# A nanobody against bacterial DNA primase

The target was a bacterial DNA primase, possibly a single domain of it.

Target sequence: MAHQSHLRPDSARIGTIDFPTVNRAALAALPALLGRWLPDGKKQGHEWVSRNPKRGDRKPGSFSVNLNTGRWADFAEADARGGDVISLAAYLASVTQYEAACELAKMLGLKGGAE

Starting nanobody, numbered sequentially along the chain: QVQLVESGGGSVQAGGSLRLSCAASGYTNFNRYAAWFRQAPGKGDERVAVIFDMFGYINYADSVKGRFTISQDNAKNTVYLQMNSLKPEDTALYYCASRTKPDDGGEFDNWGQGTQVTVSS

The predicted pose of the binder on its target:
Amino acid sequence: MAHQSHLRPDSARIGTIDFPTVNRAALAALPALLGRWLPDGKKQGHEWVSRNPKRGDRKPGSFSVNLNTGRWADFAEADARGGDVISLAAYLASVTQYEAACELAKMLGLKGGAE
Amino acid sequence: QVQLVESGGGSVQAGGSLRLSCAASGYTNFNRYAAWFRQAPGKGDERVAVIFDMFGYINYADSVKGRFTISQDNAKNTVYLQMNSLKPEDTALYYCASRTKPDDGGEFDNWGQGTQVTVSS
Repeated sequence: MAHQSHLRPDSARIGTIDFPTVNRAALAALPALLGRWLPDGKKQGHEWVSRNPKRGDRKPGSFSVNLNTGRWADFAEADARGGDVISLAAYLASVTQYEAACELAKMLGLKGGAE
Repeated sequence: QVQLVESGGGSVQAGGSLRLSCAASGYTNFNRYAAWFRQAPGKGDERVAVIFDMFGYINYADSVKGRFTISQDNAKNTVYLQMNSLKPEDTALYYCASRTKPDDGGEFDNWGQGTQVTVSS
């Protein structure tokens, strides 16, 4: 029986993380994050275009992330889309948006609270 | 469904090194949350190392810190455990685990069968 989340226990409430602050920091670091998360993607204009790693798509071009806004979509999958980097991380990592925000804050050196 | 297969186990003298591999069979993109566990004779399971690569998270059991290194090759869907300065107490069945479904308390949902490591003095 496993009770422990991989996330730190101090991530107890939504009010302890400031999503806009995390999204702004993540957006500023987005090219580096995408190099880690979607390494076979390529910059095409303002988009990072790649295959969707969750679908077994062998061809680039169906999954797109806007480098200026963090909006993203898989054009081959109607329900796979989002408006910011937190939602992208949650999708790719298969975690909640709250958990993704907490992990991004840690990764980017941010405090876990509201600012 | 993901199937995990470990390799790289064997017998080695104390002070030696081994590198374990955990490969996912079939197509899968690891959710990038993976771990190595070990079970020594007569003891319970010990979580040896954890990696959540998307977020740069790595953690080790105190008993292996500085000697073992977990890493991942995303292109090959493979997780590694480099084991240096091996000791007889590292003798155990080593097995990997991963999580491919949304978080349900951080529990792993896929398990390998394991590879034996035996360290003699």

All structures and binding outcomes described here were predicted by computation, not measured.

## CDR1 and CDR2 around target Pro53 and Trp37

The first mutant, R32A, shortened a CDR1 arginine that had no stable contact with the target. It ranked better and became the parent sequence. Ala32 made no contact either, but the binder shifted: its Thr28 formed a backbone hydrogen bond with target Pro53, and its Arg47 met target Pro9. The benefit was probably indirect, arising from how the binder settled.

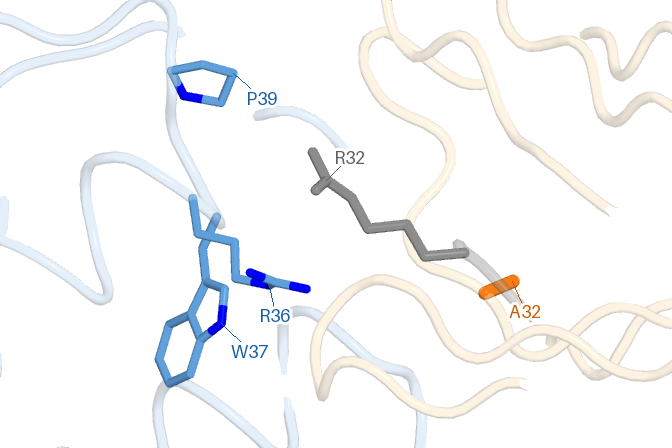
R32A near target Arg36, Trp37 and Pro39, with the old side chain gray, the new one orange and target residues blue. Throughout, dashed lines are the polar contacts of just the one model drawn; the discussion ignores those that don't recur across predictions.

N29F+M54L altered binder Asn29, which lay against target Pro53 and hydrogen-bonded to its backbone, and Met54 in CDR2, which nestled among target Trp37, Ala89, Leu92 and Ala93. The calculation disfavored this mutant. Leu54 kept those hydrophobic partners, but Phe29 found none, and the Thr28 bond disappeared. Weaker anchoring at target Pro53 may have contributed.

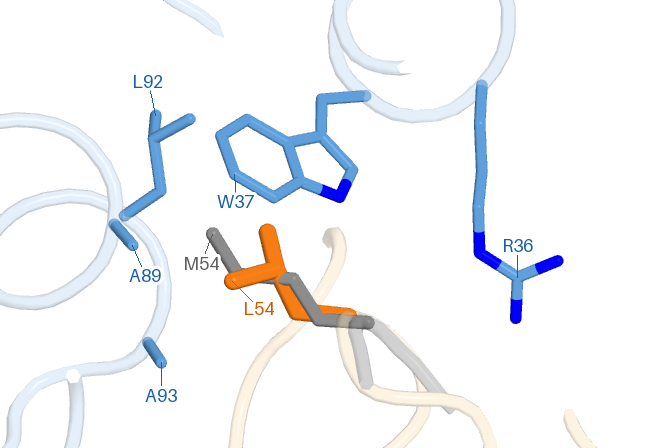
M54L with target Arg36, Trp37, Ala89, Leu92 and Ala93.

F30G+Y57S removed two binder rings: Phe30, without a lasting contact, and Tyr57, which rested on target Arg8. The mutant scored below the parent sequence. The binder moved, losing the Thr28 bond, and Ser57 only grazed target Glu103 and Lys106. Glycine may have loosened CDR1, although the two effects could not be separated.

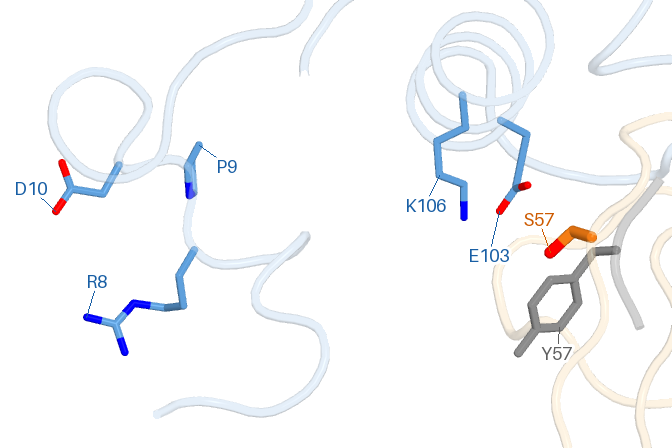
Y57S with target Arg8, Pro9, Asp10, Glu103 and Lys106.

## CDR2 and the target helix bearing Glu103

In F52P+Y57S+E107I, the original residues had touched target Ala93 and Glu103 (Phe52), Arg8 (Tyr57) and Ser5 (Glu107). This mutant ranked far worse, and no reliable binding geometry emerged. Proline restricts the backbone and might have distorted CDR2, but the cause remained uncertain.

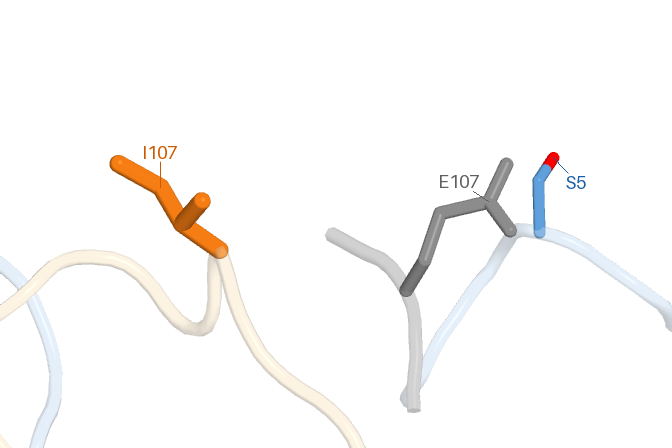
E107I near target Ser5, with the mutant overlaid on the parent's pose.

Y33M+M54Y+Y57E replaced binder Tyr33, which lay on target Leu7, along with Met54 in its hydrophobic pocket and Tyr57 at target Arg8. The modelled interface deteriorated. Met33 made no persistent contact, and Tyr54 missed target Ala89, suggesting that a rigid ring fitted the pocket less well. Glu57 formed a salt bridge with target Lys106 but also approached the like charge of target Glu103.

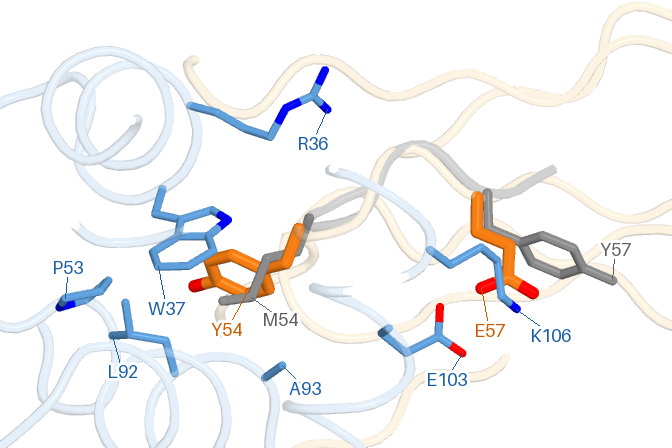
M54Y+Y57E with target Arg36, Trp37, Pro53, Leu92, Ala93, Glu103 and Lys106.

N29F+G105P changed the Asn29 link to target Pro53 and a CDR3 glycine with no regular partner. It was predicted to destabilize the complex. Pro105 reached target Glu99, and binder Phe30 settled on target Arg36 and Trp37. These gains apparently did not offset the lost backbone bonds to target Pro53 and the separation of Phe52 from target Glu103.

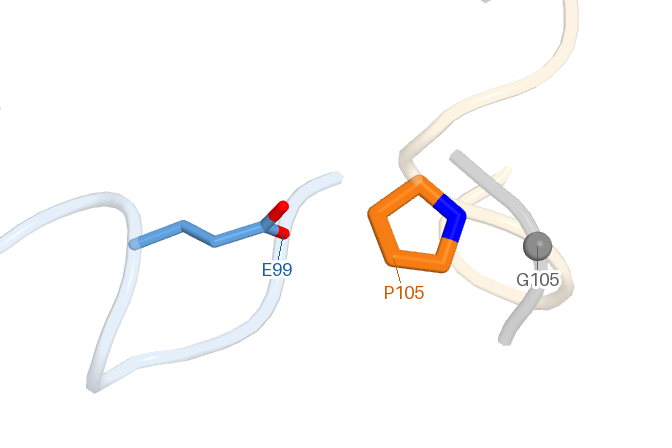
G105P beside target Glu99, with the parent overlaid on the mutant's pose.

Y27P+F52I+G105D involved binder Tyr27, which brushed target Pro53, Phe52 on target Ala93 and Glu103, and the unengaged Gly105. The ranking was essentially unchanged, and the parent sequence was retained. In a shifted pose, Ile52 met target Leu7, while Pro27 and Asp105 made only glancing contacts. New packing, including binder Phe55 on target Ala100, may have balanced the losses.

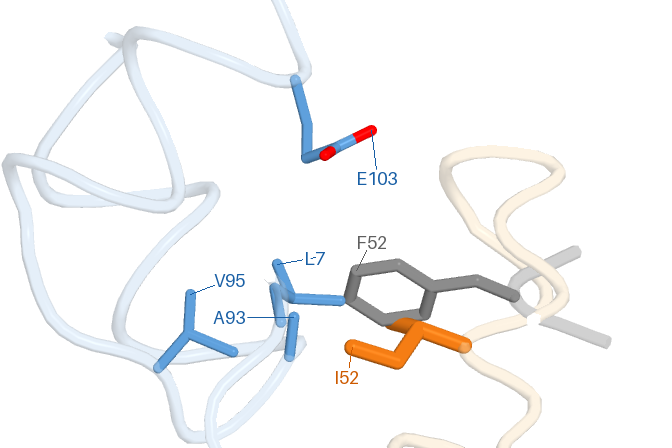
F52I with target Leu7, Ala93, Val95 and Glu103.

F52L+G56N+P102E again replaced Phe52, together with Gly56, which skimmed target Arg36, and Pro102, which sat on target Ser94 and Val95. It ranked worse. Asn56 hydrogen-bonded to target Arg36, but Leu52 lost target Glu103 and Glu102 lost target Val95. The added polar bond seemingly could not repay the reduced packing.

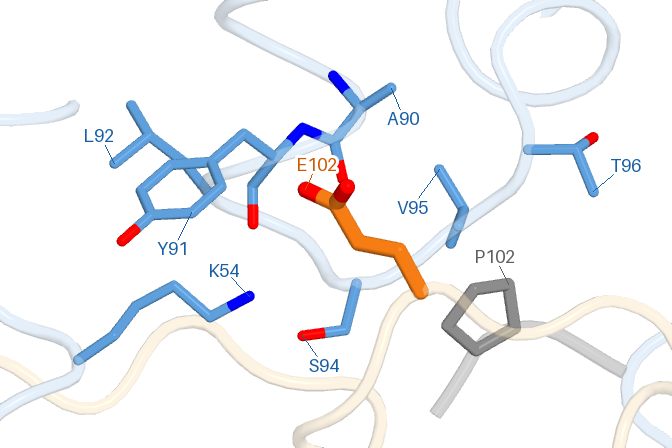
P102E with target Lys54, Ala90, Tyr91, Leu92, Ser94, Val95 and Thr96.

F52S+M54L changed both CDR2 residues that flanked target Ala93. The calculation disfavored the pair. Ser52 had no lasting contact, Leu54 fell short of target Ala89, and neighboring Phe55 left target Leu104. Serine was probably too small and polar to cover this surface.

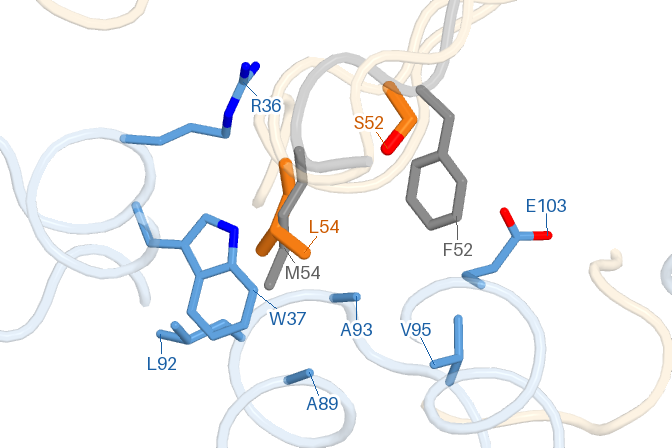
F52S+M54L with target Arg36, Trp37, Ala89, Leu92, Ala93, Val95 and Glu103.

N29F+Y57S+D109N combined substitutions at Asn29 (on target Pro53), Tyr57 (on target Arg8) and Asp109, a CDR3 residue without a steady partner. The mutant scored above the parent sequence and replaced it. The binder repositioned, and Ser57 hydrogen-bonded to target Glu103, while Phe29 and Asn109 stayed unengaged. N29F and Y57S had each appeared in disfavored mutants, so their effects probably depended on the accompanying substitutions. The Thr28 bond was lost here too, showing that it was dispensable.

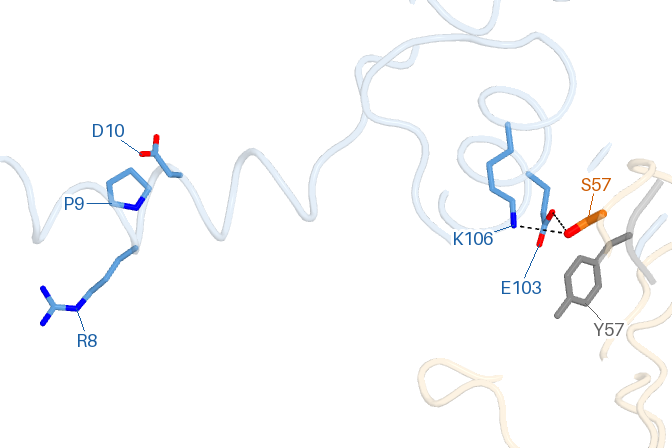
Y57S with target Arg8, Pro9, Asp10, Glu103 and Lys106.

S57Y alone restored the tyrosine in place of the serine bonded to target Glu103. The modelled interface deteriorated sharply. Tyr57 made only slight contact with target Glu103 and Lys106, and binder Phe55 came away from target Trp37 and Met107. In this background, a small hydroxyl side chain apparently supplied the bond while letting CDR2 sit close.

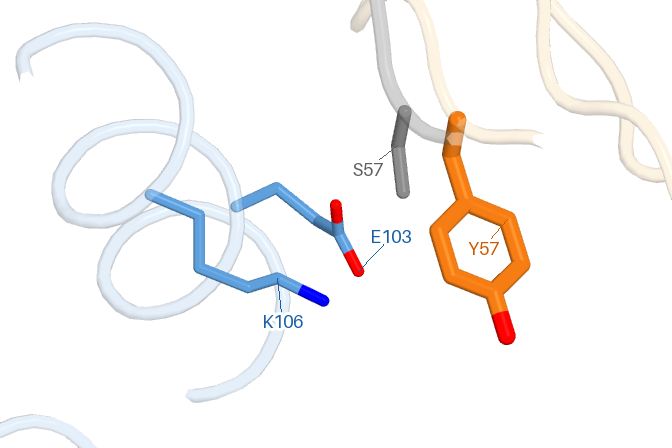
S57Y with target Glu103 and Lys106.

## The target surface from Arg36 to Glu99

N31W+G56L enlarged two lightly engaged binder residues, Asn31 near target Leu92 and Ala93, and Gly56 near target Arg36. It was predicted to stabilize the complex and became the parent sequence. Trp31 lay across target Trp37, Pro53 and Leu92, while Leu56 contacted target Arg36 and Met107. Both probably buried additional nonpolar surface, though neither was tested alone.

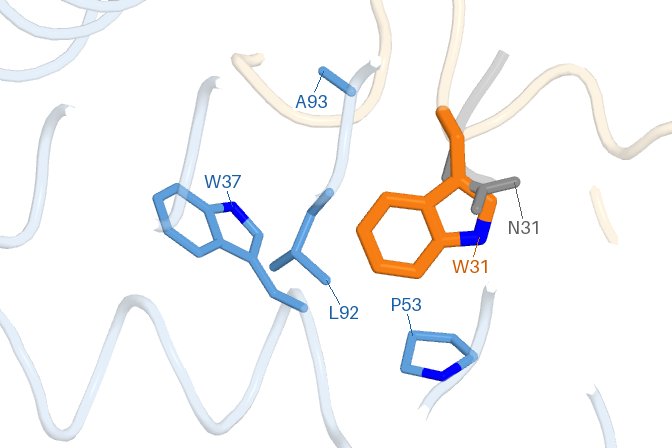
N31W with target Trp37, Pro53, Leu92 and Ala93.

R99M+D104S removed two CDR3 charges: binder Arg99, salt-bridged to target Glu99, and Asp104, which had no stable contact. The mutant scored level with the parent sequence and was not carried forward. Ser104 remained free, while Met99 met target Arg8 and binder Tyr33 reached target Arg8 and Pro9. This packing may have compensated for the salt bridge.

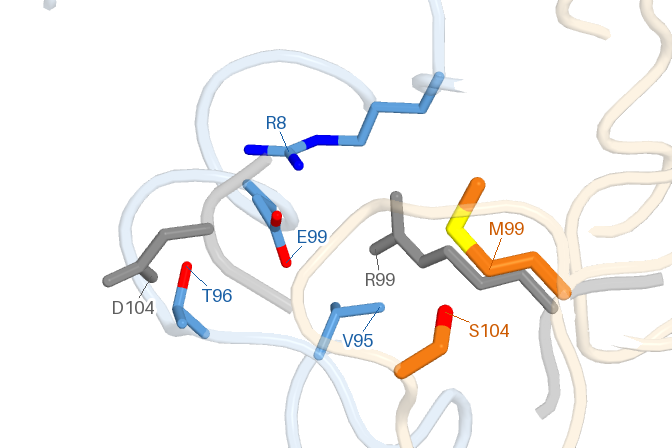
R99M+D104S with target Arg8, Val95, Thr96 and Glu99.

## The Met54 pocket and its aromatic neighbors

F52Y+M54G+L56I altered Phe52 (on target Ala93, Val95 and Glu103), Met54 (in the pocket beside target Trp37) and Leu56 (on target Arg36 and Met107). It ranked far worse, with no dependable placement on the target. Glycine would have left the pocket empty, a plausible but unisolated cause.

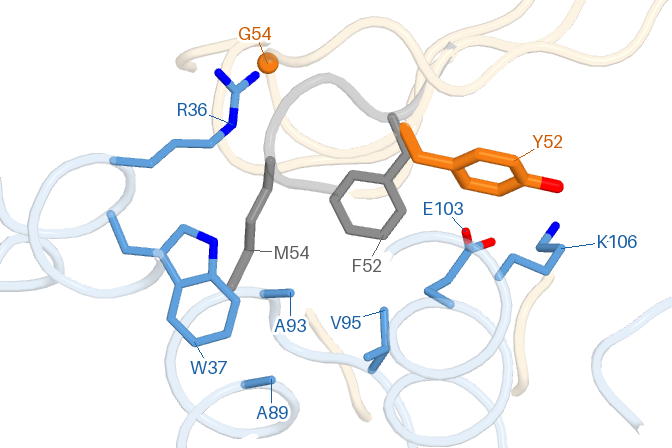
F52Y+M54G near target Arg36, Trp37, Ala89, Ala93, Val95, Glu103 and Lys106, with the mutant overlaid on the parent's pose.

M54Q changed only the pocket methionine, whose backbone also hydrogen-bonded to target Arg36 and Trp37. The calculation strongly disfavored it. Gln54 kept the backbone bond to target Trp37 but none of the packing, and binder Phe30 left target Arg36 and Trp37. Because glutamine is similar in length, the likely problem was a polar amide at a hydrophobic site.

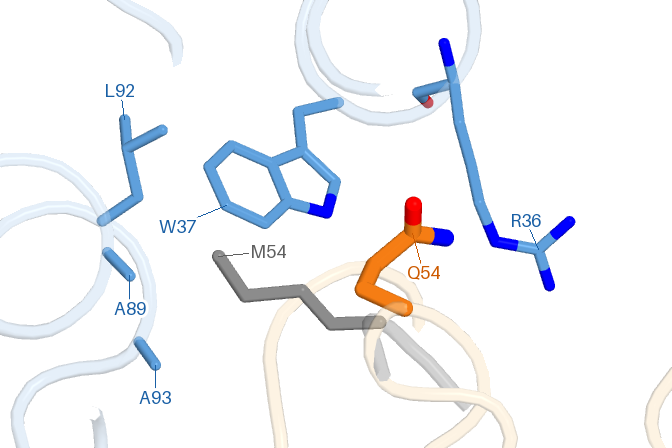
M54Q with target Arg36, Trp37, Ala89, Leu92 and Ala93.

Y33V+L56D replaced Tyr33, which now lay on target Val95 and Glu103 and hydrogen-bonded to the latter, and Leu56, on target Arg36 and Met107. The mutant scored below the parent sequence. Val33 merely brushed target Glu99, and Asp56 grazed target Arg36 without forming a salt bridge. Both seemed too short to preserve the packing.

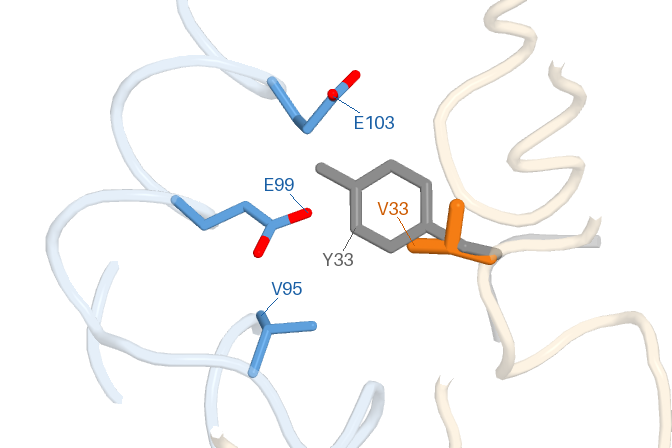
Y33V with target Val95, Glu99 and Glu103.

F30Y+F52E+R99T changed Phe30 on target Arg36 and Trp37, Phe52 on target Ala93, Val95 and Glu103, and the Arg99 salt bridge to target Glu99. It ranked far worse and yielded no trustworthy pose. A carboxylate at position 52 would have faced nonpolar residues and a like charge, although the other substitutions may have contributed.

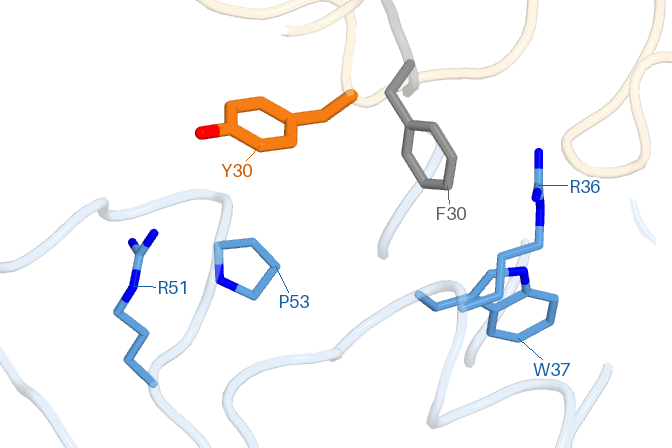
F30Y near target Arg36, Trp37, Arg51 and Pro53, with the mutant overlaid on the parent's pose.

## The interface as a whole

The best design carried N29F+N31W+R32A+G56L+Y57S+D109N. It ranked far better than the starting nanobody, and its interface was predicted with confidence.

Final sequence: QVQLVESGGGSVQAGGSLRLSCAASGYTFFWAYAAWFRQAPGKGDERVAVIFDMFLSINYADSVKGRFTISQDNAKNTVYLQMNSLKPEDTALYYCASRTKPDDGGEFNNWGQGTQVTVSS

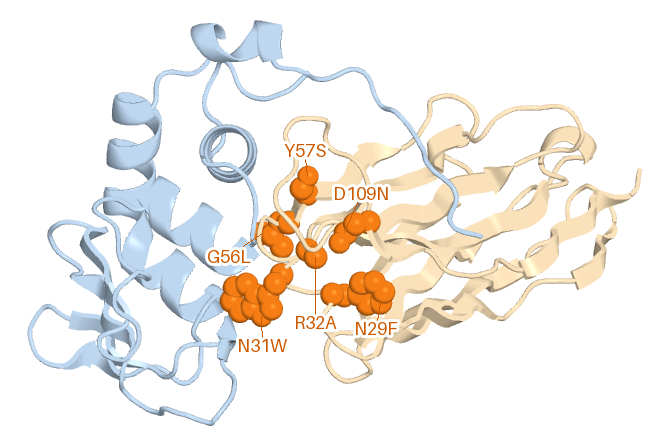
The final complex, with the target pale blue, the binder pale orange and side chains that differ from the start as orange spheres.

The predictions favored a hydrophobic core built on CDR2. Binder Met54 filled the pocket formed by target Trp37, Ala89, Leu92 and Ala93, with Phe52 and Phe55 alongside. Large nonpolar side chains at binder positions 30, 31 and 56 extended the coverage over target Arg36, Trp37, Pro53 and Met107.

Polar contacts bordered this core. Binder Asp53 paired with target Arg36, while Tyr33 and the small Ser57 hydrogen-bonded to target Glu103. The salt bridge from binder Arg99 appeared replaceable.

The calculation most clearly disfavored glutamine at binder position 54 and, once serine had bonded to target Glu103, tyrosine at 57. Combined substitutions also argued, less firmly, against emptying the pocket, placing small or charged residues at 52, and trading packing at 33 or 56 for shorter side chains.